Side-chain choices in a minibinder against a PpiC domain-containing protein

The target was a PpiC domain-containing protein from Nitrospinota, possibly represented here by just one domain. Its site was a mostly helical surface, with nonpolar side chains set among polar and charged ones.

Target sequence: MVGFSHQIQVRHIVVDKPEVAELLKSTINEVKNAAGRVKMLMRLAEKYSLCPSKEDGGNLGWIVLAEDDPRKKAPDPVLENRELEDLIRDAVKKMLINRGELYGPVKTGQGHHLIIISNEFGAERSTEFTGSAL

Starting binder, 73 residues: LKKLIDLTIYILADPYADVPDPRVERFLRRARKKAKKKARSPKDVVKMHKKALKEQRKLVDKIRAEERLLNGN

Modelled complex:
């Protein structure tokens, strides 16, 4: 089955001061491997994040990047913080963020965010099958 | 400023809380003292934190390598 749905699981930390965001960023980036960076972000989110998602390691859930319903123009928004969702979608589109790679700080009305893609589904096949079923 | 320095030391300690070597505790104490003496702005604290992270990693790598040699001999 060809997978048209491309989804990412995103986690974040949000803090009210930019210098605190920089401290946390530096600490996470000292970890050499992607799985370790995700684990460090989850641990720091539980201690320092201002968002209720801190209770689940900063988990914001899954964002659909490519819709598998051809009648939809774009995937439905998922995050309560629409400003943050737009920033994440833009970063992915511009290839500024990859799985296990820390992105940020970026500012929204909530504060300063550090963002990581903790899981991904459907990425490697969605673009290779354009037009193949004709 | 003082609250930010204390926070940075707390964050610095967290990745290696499972390393029980007194050299790590001494490093953290010295890092706090140095930051309190020299940092004049939040940006200074962030810069000093980045340096301290790298120094702490080198120290812990050395400690772990020493443990392997002792256990392997």
């Amino acid at each position: 089955m060809v997978g048209f749905s491309h989804q990412i699981q995103v986690r974040h930390i949000v803090v009210d001061k930019p210098e605190v965001a920089e401290l946390l960023k530096s600490t996470i980036n000292e970890v050499k491997n992607a799985a370790g960076r995700v684990k460090m972000l989850m641990r720091l989110a539980e201690k320092y994040s201002l968002c209720p998602s801190k209770e689940d390691g900063g988990n914001l859930g899954w964002i659909v990047l490519a819709e598998d319903d051809p009648r939809k123009k774009a995937p439905d928004p998922v995050l309560e913080n629409r400003e943050l969702e737009d920033l994440i979608r833009d970063a992915v589109k511009k290839m500024l963020i990859n799985r296990g790679e820390l992105y940020g700080p970026v500012k929204t009305g909530q504060g300063h965010h550090l963002i990581i893609i903790s899981n991904e589904f459907g990425a490697e096949r969605s673009t290779e099958f354009t037009g193949s079923a004709l | 400023l003082k609250k930010l320095i204390d926070l940075t030391i707390y964050i610095l300690a967290d990745p290696y809380a499972d390393v029980p070597d007194p050299r790590v505790e001494r490093f953290l104490r010295r890092a706090r003292k140095k930051a309190k003496k020299k940092a004049r702005s939040p940006k200074d604290v962030v810069k000093m934190h980045k340096k301290a992270l790298k120094e702490q990693r080198k120290l812990v790598d050395k400690i772990r390598a020493e443990e392997r040699l002792l256990n392997g001999n």

The binder's first and third helices faced the site, covering target V20, L23, T27 and Y48 and reaching charged residues such as E19, E30 and R43. All structures were computed, and every effect on binding was judged from a model's assessment of the interface rather than measured. Each round made one mutation in the baseline, the best design up to that point.

Round 1 made K38E in the binder's second helix, where the lysine had no steady contact with the target. The variant ranked about the same, and the baseline stood. Glutamate found no lasting partner either, which probably explains why the charge reversal mattered so little.

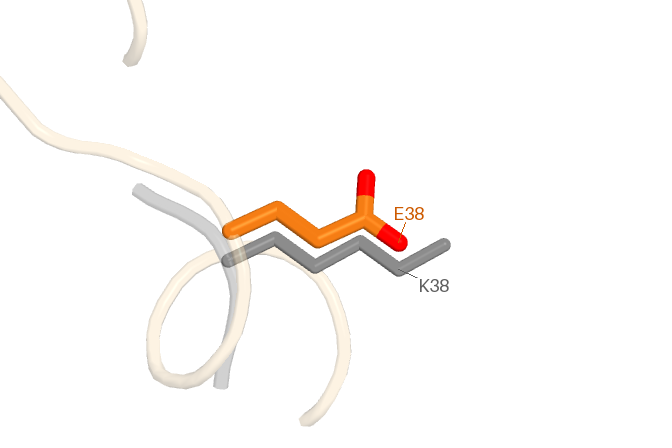
K38E, with no target residue near enough to draw; close-ups show the old side chain in gray, the new one in orange and target residues in blue. Throughout, dashed lines are the polar contacts of just the one model drawn; the discussion ignores those that don't recur across predictions.

Round 2 tried K50Y in the third helix, replacing a lysine that rested against target S26. It was predicted to bind far worse. The variant could not be placed reliably on the target, so no contacts explained the loss, though a rigid ring may fit less easily there than a flexible chain.

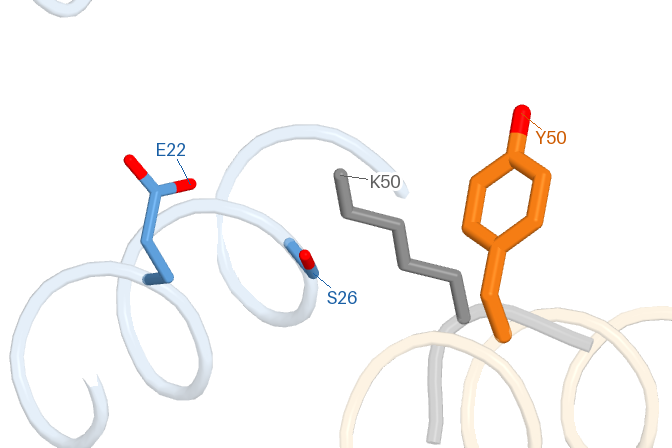
K50Y laid onto the earlier design's pose, beside target E22 and S26.

Round 3 introduced L4P in the first helix, where the leucine touched target E19 and L23. This ranked far worse, and its binding geometry was uncertain. Proline lacks leucine's reach and restricts the backbone, so it may have cost nonpolar contact while also disturbing the helix.

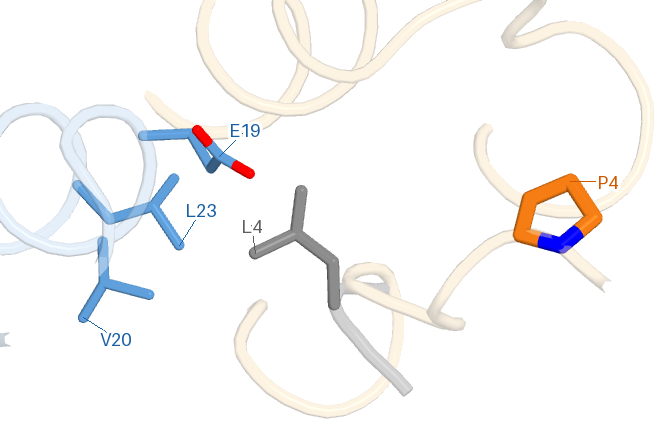
L4P superimposed on the earlier pose, with target E19, V20 and L23.

Round 4 made H49N in the third helix. The histidine lay against target L23 and hydrogen-bonded to its backbone and to target T27. The variant scored far below the baseline. No dependable arrangement of the complex emerged, but asparagine was plausibly too short to supply the same bonds and packing.

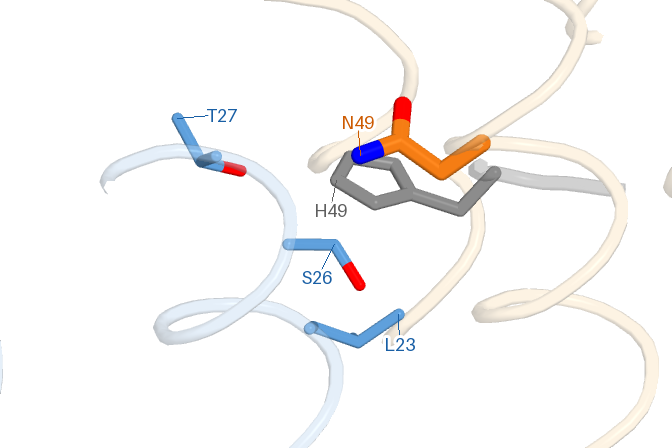
H49N overlaid on the earlier pose, near target L23, S26 and T27.

Round 5 tried P15L at the end of the first helix, where the proline touched target M40. It was predicted to bind far more tightly and became the baseline. Leucine kept M40 and also reached target T27. Elsewhere, binder L7 gained target L23, while binder I11 lost target L24 and binder H49 lost its backbone hydrogen bond. The longer nonpolar side chain probably covered the surface better, although freeing the backbone from proline could also have contributed.

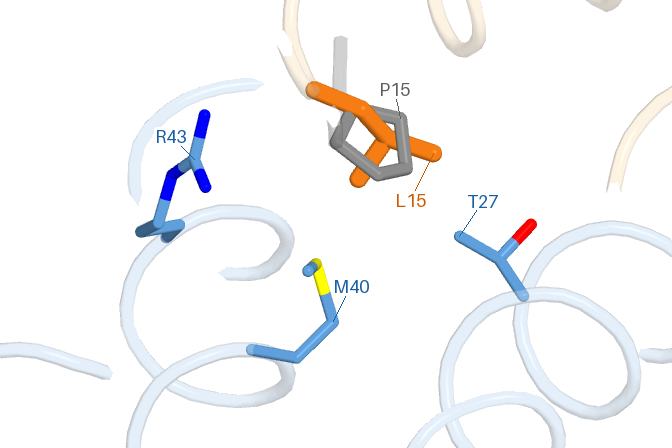
P15L with target T27, M40 and R43.

Round 6 made L4R, placing a charge where leucine met target E19 and L23. The result ranked far worse than the new baseline. Arginine formed a salt bridge with E19, but it left L23 and came near the like charge of target K17. The ion pair apparently could not repay those costs.

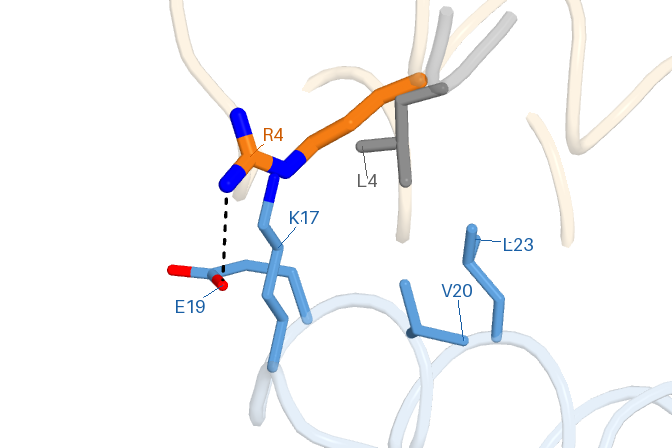
L4R among target K17, E19, V20 and L23.

Round 7 introduced V45F in the third helix, at a valine that only grazed target L23. Predicted binding was far weaker. Phenylalanine made no more than the same glancing contact, so the contacts did not explain the result.

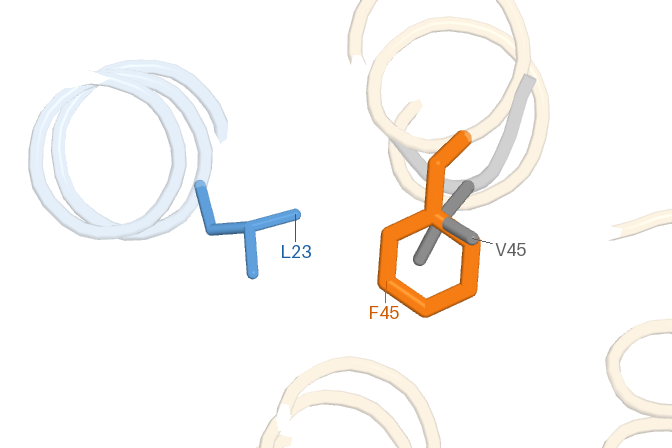
V45F beside target L23.

Round 8 changed the neighboring valine, which sat against target E22 and L23, with V46K. This scored far below the baseline. Lysine made a salt bridge with E22 but no longer touched L23. As in round 6, giving up nonpolar contact for a charge pair seemed a poor trade, perhaps because water competes well for exposed charges.

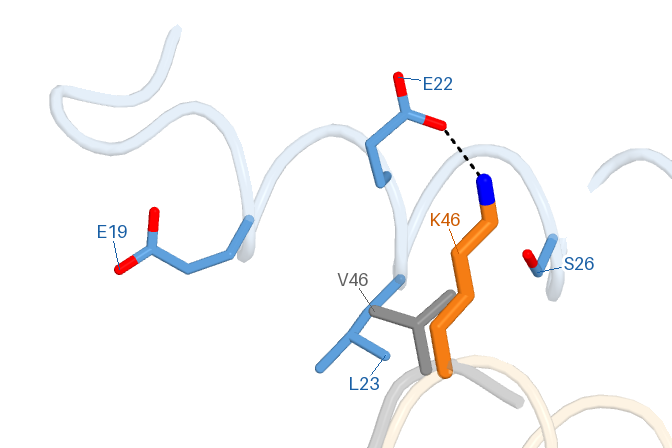
V46K with target E19, E22, L23 and S26.

Round 9 returned to the binder leucine beside target E19 and L23 with L4K. The mutation was expected to hurt greatly. The model settled on no trustworthy placement, though the outcome fitted the idea that a charged tip is a poor substitute for leucine's branched hydrocarbon.

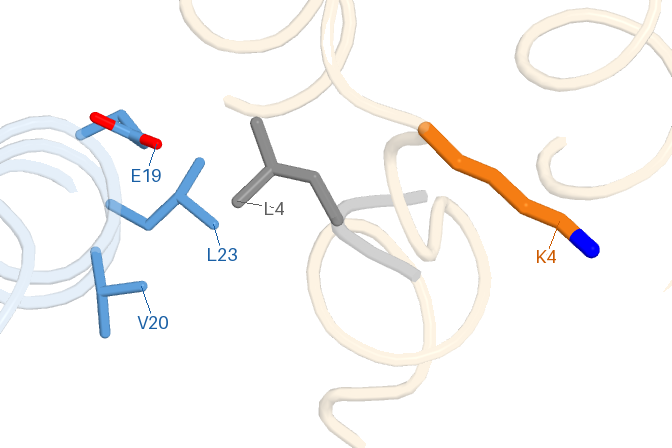
L4K laid onto the earlier pose, with target E19, V20 and L23.

Round 10 made L7W in the first helix, where the leucine contacted target V20, L23 and Y48. It ranked worse. Tryptophan held V20 and Y48 but lost L23. Binder I11 regained target L24, binder H49 recovered its backbone hydrogen bond, and the backbone of binder L15 bonded to target R43. Those gains evidently did not compensate, perhaps because the broad ring fitted less snugly than leucine.

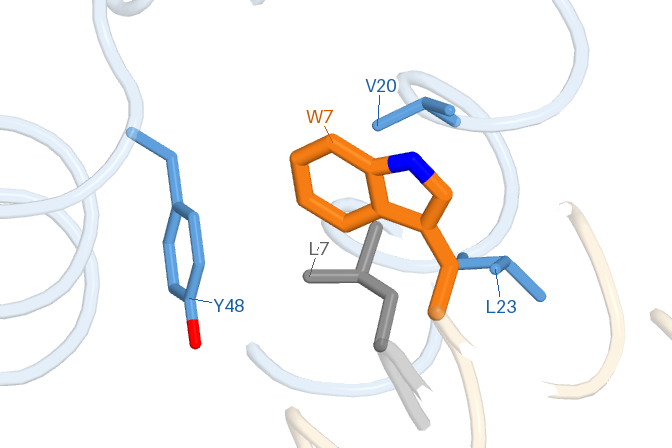
L7W with target V20, L23 and Y48.

Round 11 tried L4Y, putting an aromatic ring in place of the leucine on target E19 and L23. The variant was predicted to bind far more weakly. Tyrosine touched target V20 instead of either former partner. Together with proline, arginine and lysine, it suggested that this position depended on leucine's shape as well as its nonpolar character.

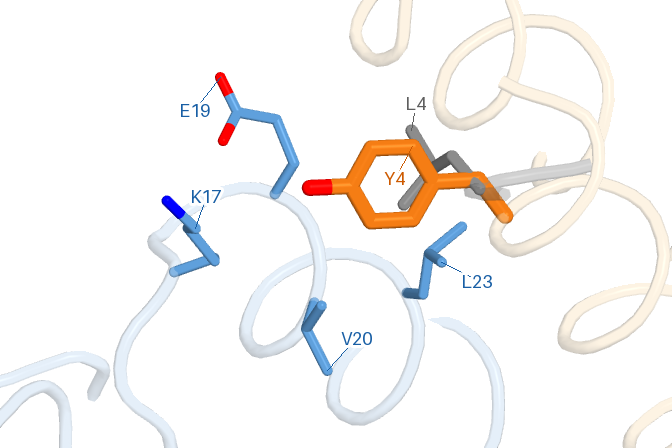
L4Y near target K17, E19, V20 and L23.

Round 12 made T8S in the first helix, removing a methyl group from a threonine that touched target L23. It scored above the baseline and was carried forward with P15L. Serine still touched L23, binder I11 and V46 picked up target L24 and E19 respectively, and binder H49 again bonded to the L23 backbone. The smaller residue may have let both helices settle more comfortably around L23.

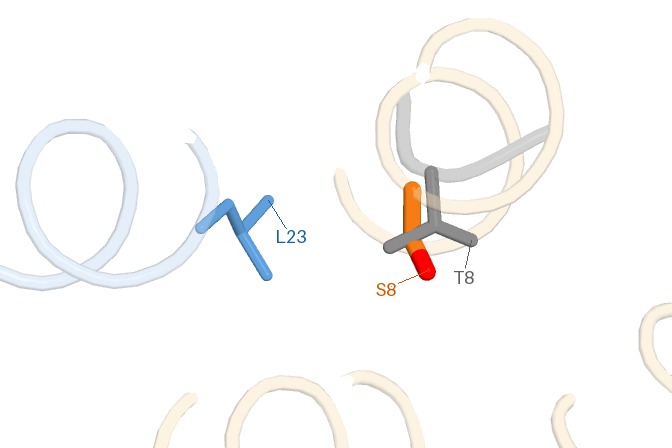
T8S beside target L23.

Round 13 introduced L53F in the third helix, where the leucine lay across target S26 and T27. This was predicted to bind worse. Phenylalanine kept T27 and exchanged S26 for target E30. Binder L4 gained target V20, but binder I11 lost target L24, and both I11 and binder L15 lost T27. The ring may have crowded the first helix away from that patch.

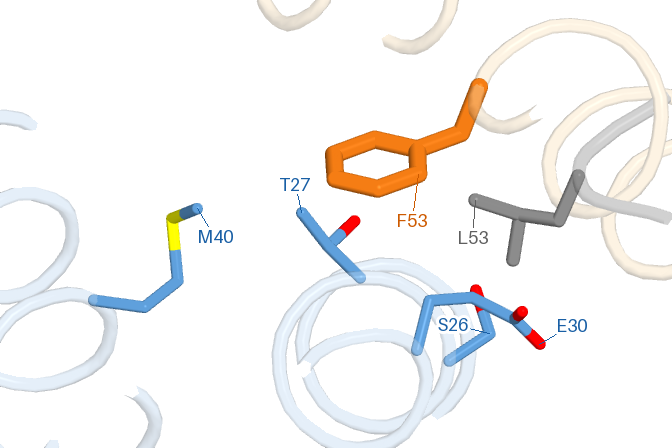
L53F with target S26, T27, E30 and M40.

Round 14 tried L53K at the same leucine over target S26 and T27. It ranked far worse. Lysine kept both contacts and added a hydrogen bond to the S26 backbone and a salt bridge with target E30, so the contacts alone did not account for the drop. One possible cost was stripping water from a charged group in a spot suited to leucine.

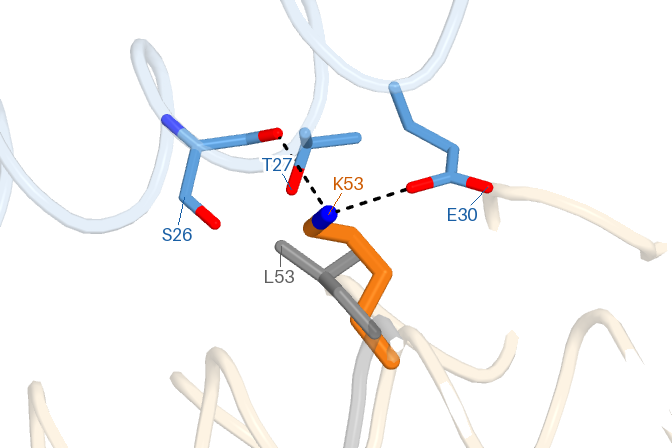
L53K with target S26, T27 and E30.

Round 15 made H49I, replacing the histidine that touched target L23 and hydrogen-bonded to its backbone and to target T27. The change was expected to hurt. Isoleucine kept the L23 contact without either bond, and binder L4, L7 and S8 all came away from L23, although binder D14 and K50 gained target Y48 and E22 respectively. Taken with H49N, this suggested that histidine's combination of bulk and hydrogen bonding helped position the binder.

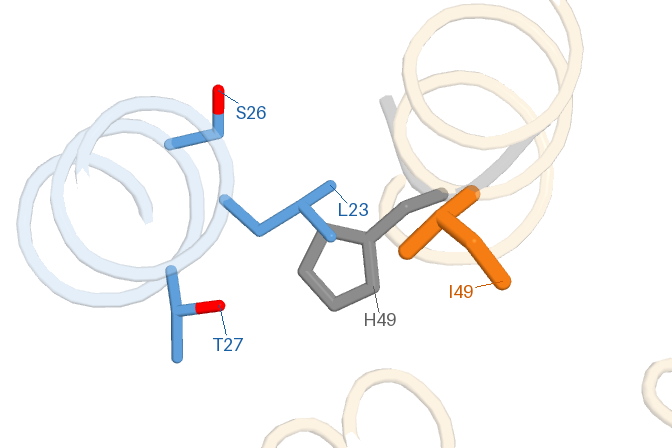
H49I near target L23, S26 and T27.

Round 16 made A17H in the loop after the first helix, where the alanine had no consistent target partner. The variant ranked better and was kept. Histidine rested against target R43. Binder D14 gained a hydrogen bond to target Y48 and lost its backbone bond to R43, while binder L7 lost target L23. The larger side chain probably helped by extending the interface to a surface alanine could not reach.

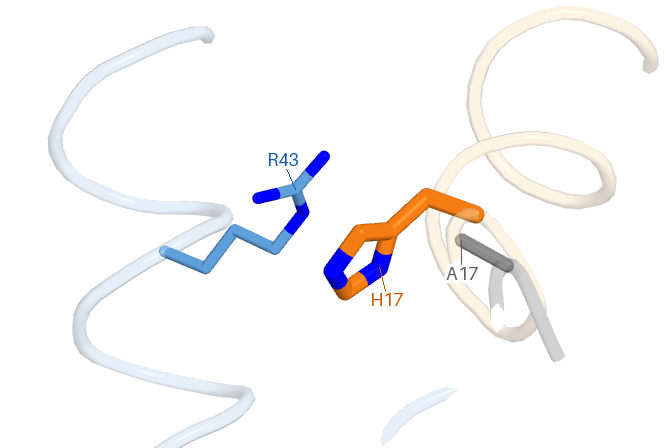
A17H beside target R43.

The best design overall was P15L/T8S/A17H. It was predicted to bind far better than the start, and its interface was modelled with confidence.

Final sequence: LKKLIDLSIYILADLYHDVPDPRVERFLRRARKKAKKKARSPKDVVKMHKKALKEQRKLVDKIRAEERLLNGN

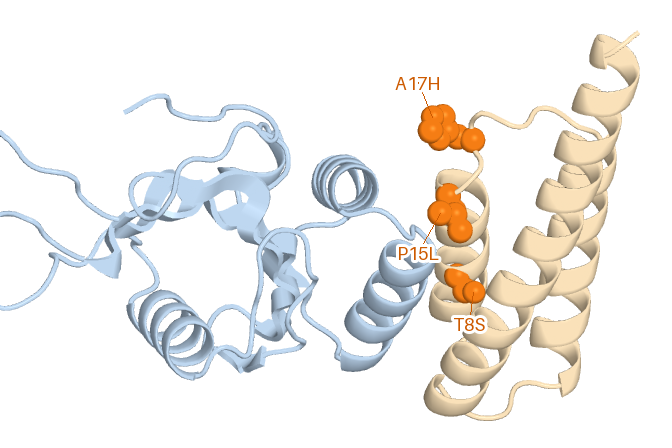
The whole final complex, with the target in pale blue, the binder in pale orange and the side chains of P15L/T8S/A17H as orange spheres.

The predictions favored a binder that covered the target's V20, L23, T27 and Y48 with medium-sized aliphatic side chains. Binder L4, L7, I11 and L15 supplied these from the first helix and L53 from the third, with V46 alongside on target E19 and E22. A small serine was preferred at binder position 8, a hydrogen-bonding histidine at 49, and a histidine reaching target R43 at 17. Around this core, binder D14 paired with target R43 and K47, binder K50 with target E22, and binder R57 with target E30. The roles of binder I11, D14 and R57 rested on modelled contacts alone, since none was mutated.

The predictions disfavored proline at binder positions 4 and 15, the aromatic replacements tried at 4, 7, 45, 50 and 53, and positive charges at 4, 46 and 53, even where those charges formed salt bridges. On this surface they rewarded well-fitted nonpolar contact at the center, with charge pairs left to the rim.